# Mutating a minibinder against a DUF5655 domain-containing protein

The starting design was a 92-residue minibinder that lay against a DUF5655 domain-containing protein from Bacteroidota, mainly through its first strand and C-terminal helix. All structures and binding changes were predicted by computation, and none was confirmed by measurement.

Target sequence: MEQHFERKPVGKKLYEKLKAQMEHDLGQLRVESLECCIHFVSTFTFAAVKILKDKVRVDFSLARQLAHPRVSRAVKMSSHRYLYFVEITKEEDIDQELMEWIREARDKKKKHVISNE

Starting binder: MEEFEFEDFKIKGYKTEKNGFVFEIYDEDGDVLYVVVELKKKKDPNFVFYFPYDDFDDPKDYKEFMKLYNKIKDKYEEFEEIFVRIIANMLN

Predicted structure:
Amino acid sequence: MEQHFERKPVGKKLYEKLKAQMEHDLGQLRVESLECCIHFVSTFTFAAVKILKDKVRVDFSLARQLAHPRVSRAVKMSSHRYLYFVEITKEEDIDQELMEWIREARDKKKKHVISNE
Amino acid sequence: MEEFEFEDFKIKGYKTEKNGFVFEIYDEDGDVLYVVVELKKKKDPNFVFYFPYDDFDDPKDYKEFMKLYNKIKDKYEEFEEIFVRIIANMLN
Repeated sequence: MEQHFERKPVGKKLYEKLKAQMEHDLGQLRVESLECCIHFVSTFTFAAVKILKDKVRVDFSLARQLAHPRVSRAVKMSSHRYLYFVEITKEEDIDQELMEWIREARDKKKKHVISNE
Repeated sequence: MEEFEFEDFKIKGYKTEKNGFVFEIYDEDGDVLYVVVELKKKKDPNFVFYFPYDDFDDPKDYKEFMKLYNKIKDKYEEFEEIFVRIIANMLN
């Protein structure tokens, strides 16, 4: 874990803010430290973070297309699986829009209950 | 080399010489399933996944492969997402 933060004080602070906001909005998080990056896990990995010197890059997977200027990179894995990357360079980038995308990623495998059907 | 656990499976992942990647999925008995991932540069989907088994002519080896594959098949899309995420973060 600590190797991700080495010589990256700006990235570390952004990561800590992001993680705190995710815990607040999503509840308890399982965090897995890999060599490449940090994974956030529910029943599956729904988001990951790479800590860089002056920014944090967060990724999340959605079942829909997302066209948005904040998305720095997109990877299509299949017709219903897309990986999106967003860069966080300042604390204001950790906002409701980003949290709603991460929440959507975490919840995408929940079954919808159709009460009237 | 990446080493981690997912759903009680131990996974090892590493890069090969030709911009390919291998993931080893170990079950609780230590039996291993290999997944090869190759990166396409220009098209969707960007990644190709396959199982590099040469010995399917031996019924015992095929039976052991199917036993392992059947343990993970319901979650295989989740393994693929993890592998893509790891590779994408390695490459920058």

On the binder's strand, Glu2 and Phe4 met the target loop at Leu34 to Cys36. Its helix crossed the target's sheet, where binder Arg85 and Asn89 both engaged target Asp59. Each round was compared with the reference, the best design up to that point.

## Round 1: p.Glu7Leu and p.Glu77Asp

Modeling suggested that, upon p.Glu7Leu and p.Glu77Asp, the binder gained affinity for the target. Binder Glu7 had only grazed target Thr43, whereas leucine packed against target Phe44. Binder Asp77 kept the glutamate's packing and backbone hydrogen bond with target Arg81 and added a salt bridge. Either change could have helped, and both entered the reference.

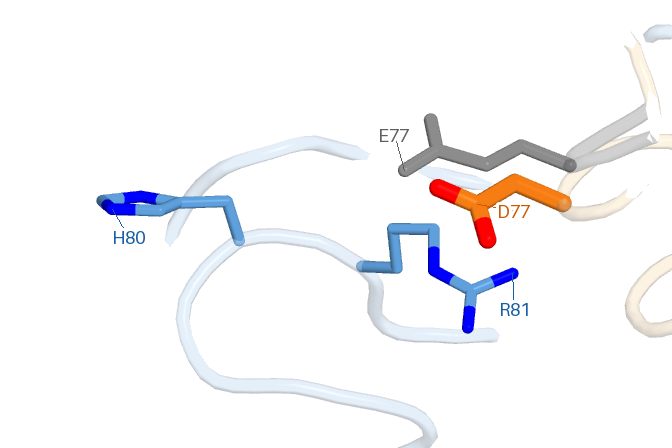
The p.Glu77Asp site beside target His80 and Arg81, with the old side chain gray, the new one orange and target residues blue. Only one of the repeated predictions is pictured each time, with dashes for its possible hydrogen bonds; a bond that most other predictions lack is treated as absent in the text.

## Round 2: p.Ala88Ile

With p.Ala88Ile included, the binder was predicted to outbind the reference. Alanine had touched target Phe85; isoleucine also reached target Arg73, probably filling nonpolar space beside the helix. Meanwhile, target Arg81 switched partners from binder Asp77 to Glu78 and Glu81. The mutation was kept.

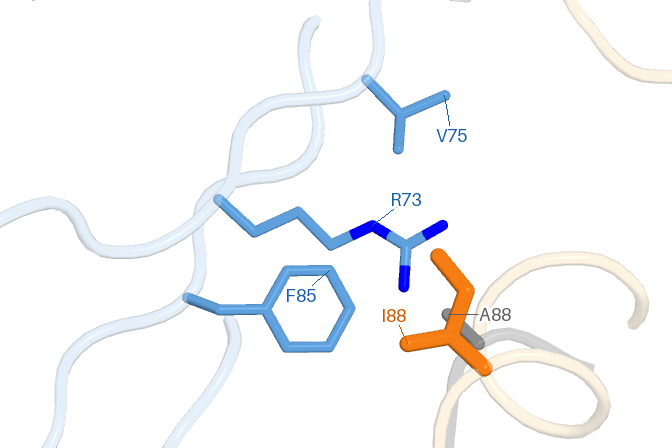
The p.Ala88Ile site with target Arg73, Val75 and Phe85.

## Round 3: p.Glu81Ser and p.Asn92Tyr

When p.Glu81Ser and p.Asn92Tyr were tried, modeled binding dropped. Binder Glu81 had hydrogen-bonded to target Ser61 and formed a salt bridge with target Arg81; serine managed only hydrogen bonding to the arginine. Binder Tyr92 met target Arg57 and Arg73, which asparagine had merely brushed. Losing the charge may have outweighed that gain, and the pair was discarded.

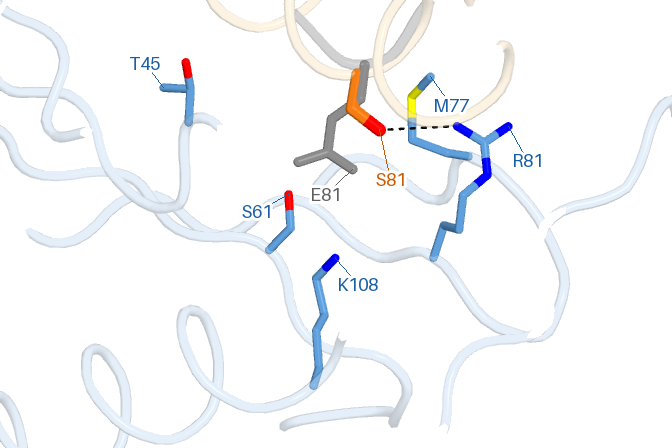
The p.Glu81Ser site with target Ser61, Met77 and Arg81.

## Round 4: p.Arg85Val and p.Ile88Glu

Modeling suggested that p.Arg85Val with p.Ile88Glu cost the binder much of its affinity. No reliable pose emerged, so explanations rested on the old contacts. Valine could not reproduce binder Arg85's salt bridge to target Asp59, and glutamate would put a charge where isoleucine had covered target Phe85. Neither was kept.

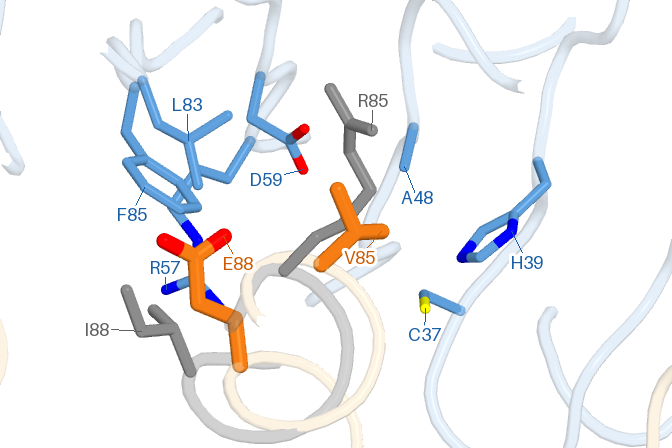
The p.Arg85Val and p.Ile88Glu variant laid onto the earlier pose, near target His39, Asp59 and Phe85.

## Round 5: p.Asn89Phe

Carrying p.Asn89Phe, the binder was expected to underperform the reference. Phenylalanine packed more widely, reaching target Ala48, Val49 and Phe85, but gave up the asparagine's hydrogen bonds to target Arg57 and Asp59. Burying those charged groups without a polar partner was a plausible cost. Asn89 stayed.

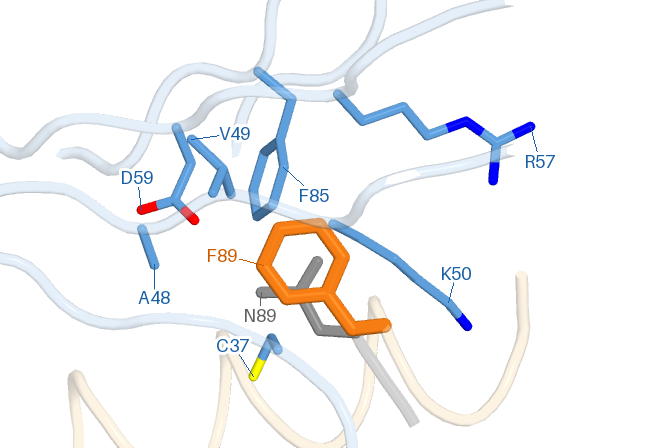
The p.Asn89Phe site with target Ala48, Lys50, Arg57 and Asp59.

## Round 6: p.Glu78Asp and p.Ile82Glu

Trying p.Glu78Asp with p.Ile82Glu raised predicted binding. Binder Asp78 retained the salt bridge to target Arg81, though in this model it lost target Lys109. Binder Ile82 had simply rested on target His39, whereas glutamate hydrogen-bonded to both His39 and Thr45. That polar match may explain the gain, but it was not tested alone. Both mutations were carried forward.

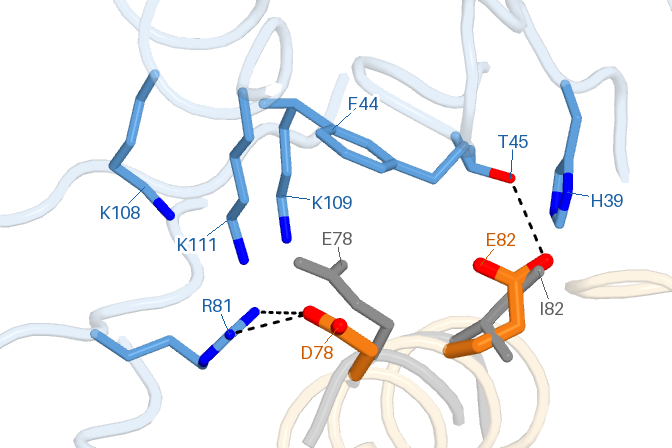
The p.Glu78Asp and p.Ile82Glu sites with target His39, Thr45, Arg81 and Lys109.

## Round 7: p.Asp8Gly and p.Glu64Lys

Modeling suggested that, upon p.Asp8Gly and p.Glu64Lys, the binder retained about the same affinity. Neither the loop position nor the helical one contacted the target consistently, before or after. The reference was unchanged.

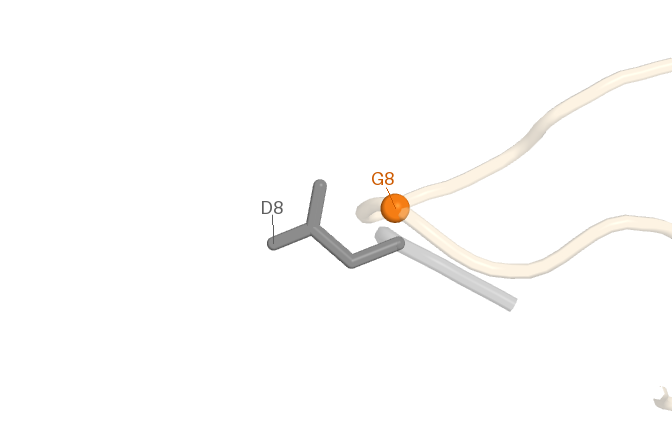
The p.Asp8Gly site, with no target residue close enough to draw.

## Round 8: p.Phe6Tyr

With p.Phe6Tyr in its first strand, the binder was predicted to outbind the reference. Phenylalanine had scarcely reached target Thr45. Tyrosine packed against target Phe44 and Thr45 and hydrogen-bonded to the latter's backbone, presumably through its added hydroxyl. It joined the reference.

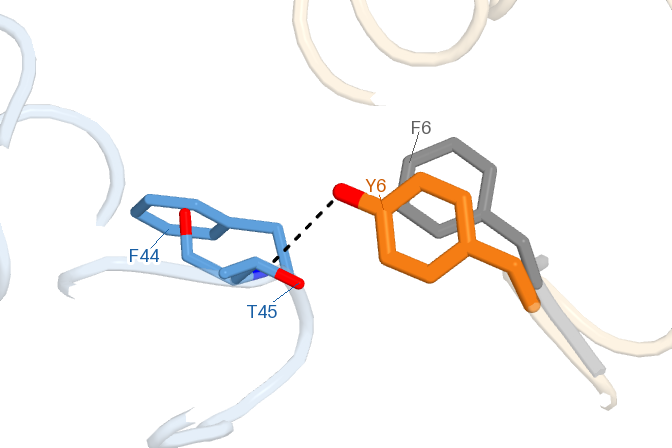
The p.Phe6Tyr site with target Phe44 and Thr45.

## Round 9: p.Glu81Asp and p.Glu82Asp

When p.Glu81Asp and p.Glu82Asp were tried, modeled binding fell sharply. Binder Asp81 kept its polar links to target Ser61 and Arg81 but no longer packed on the arginine. Binder Asp82 lost the hydrogen bonds to target His39 and Thr45, and binder Tyr6 also let go of Thr45. Since charge was conserved, shorter reach was the likely problem. Both glutamates stayed.

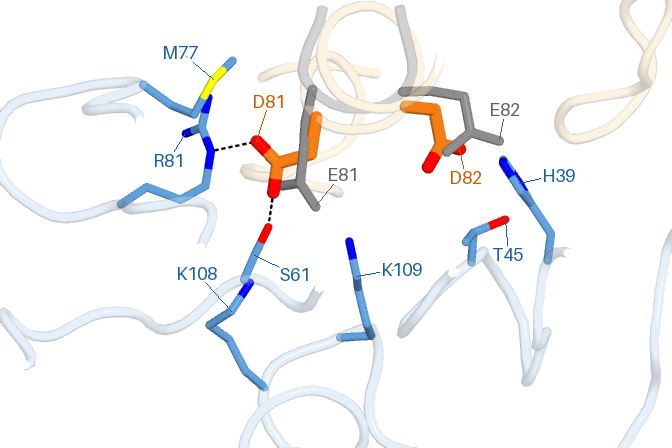
The p.Glu81Asp and p.Glu82Asp sites with target His39, Thr45, Ser61 and Arg81.

## Round 10: p.Glu2Ile and p.Phe21Val

Modeling suggested that, upon p.Glu2Ile and p.Phe21Val, the binder lost affinity. Binder Glu2 had lain along target Leu34 to Cys36, hydrogen-bonding to the backbone of Glu35 and Cys36; isoleucine kept only packing on Leu34. Binder position 21, in the third strand, had no stable target contact with either residue. The pair was dropped.

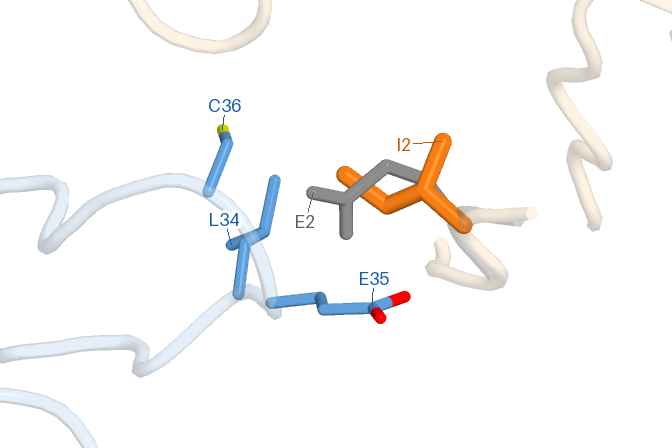
The p.Glu2Ile site with target Leu34, Glu35 and Cys36.

## Round 11: p.Glu2Ile

With p.Glu2Ile alone, the binder was expected to underperform the reference. This time isoleucine packed along target Leu34 to Cys36, yet the hydrogen bonds were still missing. They seemed to matter more than avoiding the like charge of target Glu35, and Glu2 was retained.

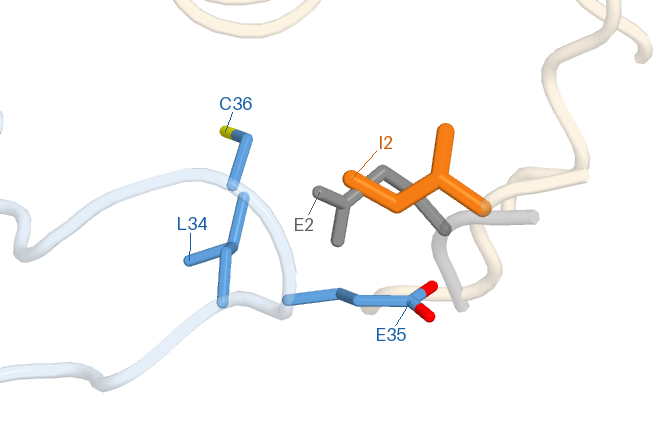
The lone p.Glu2Ile mutation beside target Leu34, Glu35 and Cys36.

## Round 12: p.Ile87Phe

Trying p.Ile87Phe lowered predicted binding. Neither side chain made lasting contact with the target, so direct contacts did not explain the result. The larger ring may have disturbed the seating of the binder's helix. Ile87 stayed.

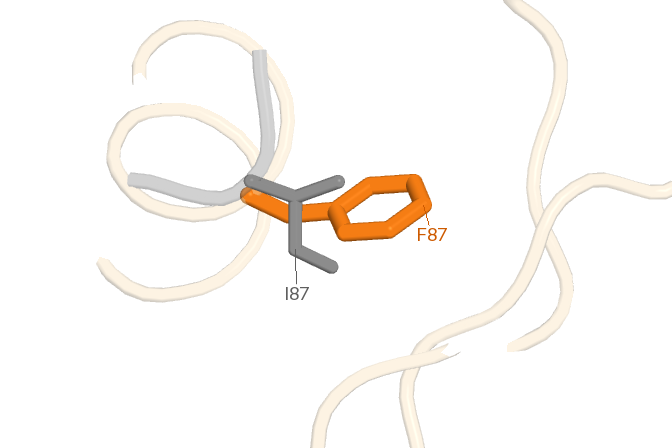
The p.Ile87Phe site, with no target residue within drawing range.

## Round 13: p.Glu81Tyr and p.Val84Leu

Modeling suggested a large loss of affinity upon p.Glu81Tyr and p.Val84Leu. The variant had no dependable pose. Tyrosine removed the charge facing target Arg81, while leucine enlarged a side chain already resting on target Val75 and Met77. Lost charge pairing or crowding could have been responsible, and neither mutation was kept.

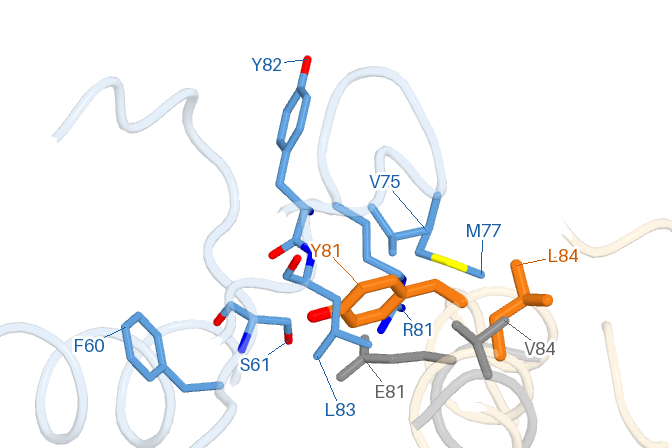
The p.Glu81Tyr and p.Val84Leu variant laid onto the earlier pose, near target Ser61, Val75, Met77 and Arg81.

## Round 14: p.Arg85Tyr

Bearing p.Arg85Tyr, the binder was predicted to fall far below the reference, and it could not be placed with confidence. Arginine had stretched across target His39, Thr45, Ala48 and Leu83 to pair with Asp59. Tyrosine, like valine earlier, lacked both that flexible reach and the positive charge, suggesting that the site needed them. Arg85 remained.

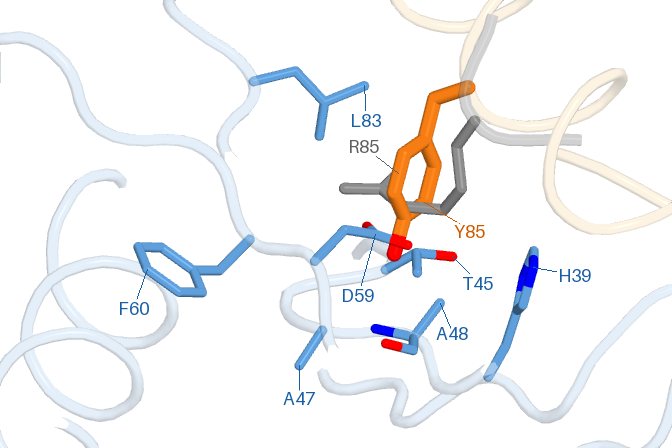
The p.Arg85Tyr variant laid onto the earlier pose, near target His39, Thr45, Ala48, Asp59 and Leu83.

## Round 15: p.Phe21Val and p.Asp44Glu

When p.Phe21Val and p.Asp44Glu were tried, modeled binding dropped. Binder position 21 again stayed clear of the target, and loop residue Glu44 only skimmed target Lys76, where aspartate had no steady contact. These contacts offered little explanation, though shrinking Phe21 might have loosened the binder's own fold. Both were set aside.

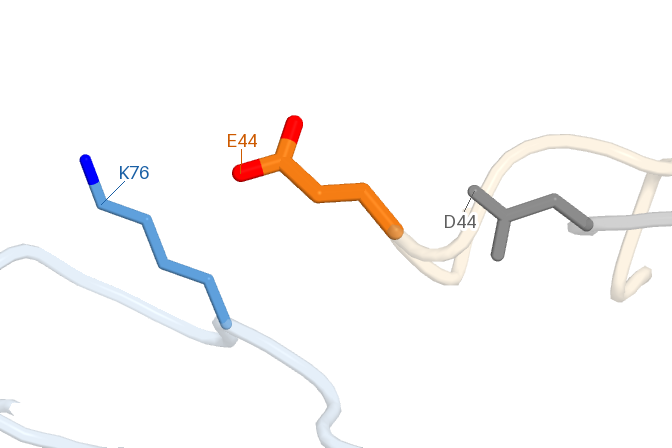
The p.Asp44Glu site near target Lys76, with the old binder laid onto the new pose.

## Round 16: p.Phe4Lys

Modeling suggested that, upon p.Phe4Lys, the binder lost a great deal of affinity. Like phenylalanine, lysine packed on target Leu34, and it added a salt bridge to target Glu32 and hydrogen bonds to target His39 and Thr45. However, binder Tyr6 lost its hydrogen bond to Thr45. The new contacts perhaps could not repay the cost of burying a charge in place of an aromatic ring. Phe4 was retained.

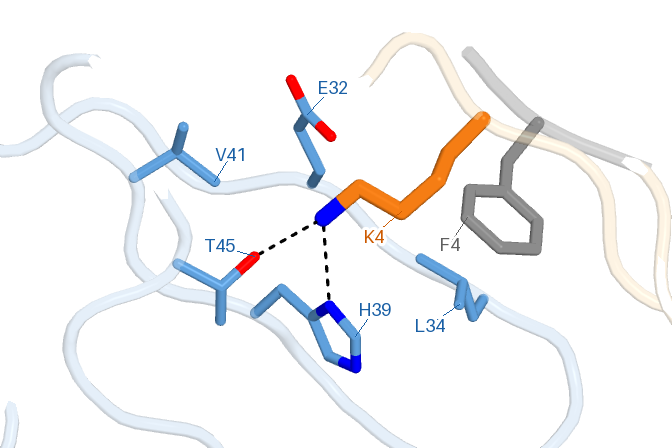
The p.Phe4Lys site with target Glu32, Leu34, His39 and Thr45.

## The final design

The best design was the reference from round 8, predicted with a confident interface and far stronger binding than the start. It carried p.Phe6Tyr, p.Glu7Leu, p.Glu77Asp, p.Glu78Asp, p.Ile82Glu and p.Ala88Ile.

Final binder: MEEFEYLDFKIKGYKTEKNGFVFEIYDEDGDVLYVVVELKKKKDPNFVFYFPYDDFDDPKDYKEFMKLYNKIKDKYDDFEEEFVRIIINMLN

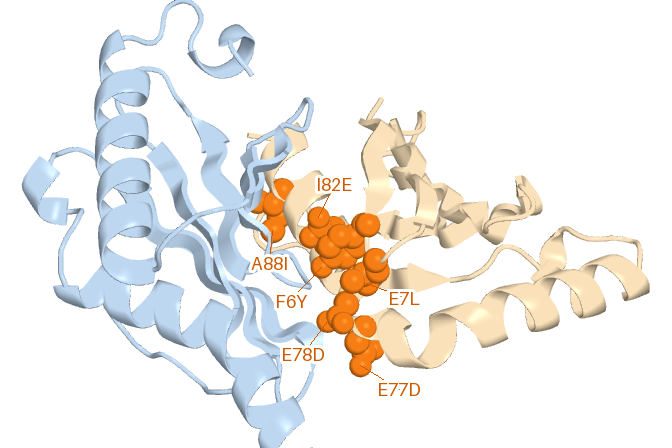
The final complex, with the target pale blue, the binder pale orange and side chains that differ from the start as orange spheres.

## What the target wants from a binder

On the binder's helix, the predictions favored Arg85 and Asn89 as partners for target Asp59, with nonpolar Val84, Ile86 and Ile88 packing around them. They also favored an acidic cluster: Asp78 and Glu81 facing target Arg81, and Glu82 reaching target His39 and Thr45, although these were only mutated in pairs. On the first strand, they favored Glu2 for hydrogen bonding to the target's loop backbone, Phe4 against target Leu34, and Tyr6 against target Phe44 and Thr45.

The predictions argued against replacing Arg85, shortening both Glu81 and Glu82, putting lysine at position 4, adding bulk at position 87, or trading the hydrogen bonds of Glu2 and Asn89 for nonpolar packing. Extra contacts were no guarantee of a predicted gain when the side chain's chemistry did not suit its site.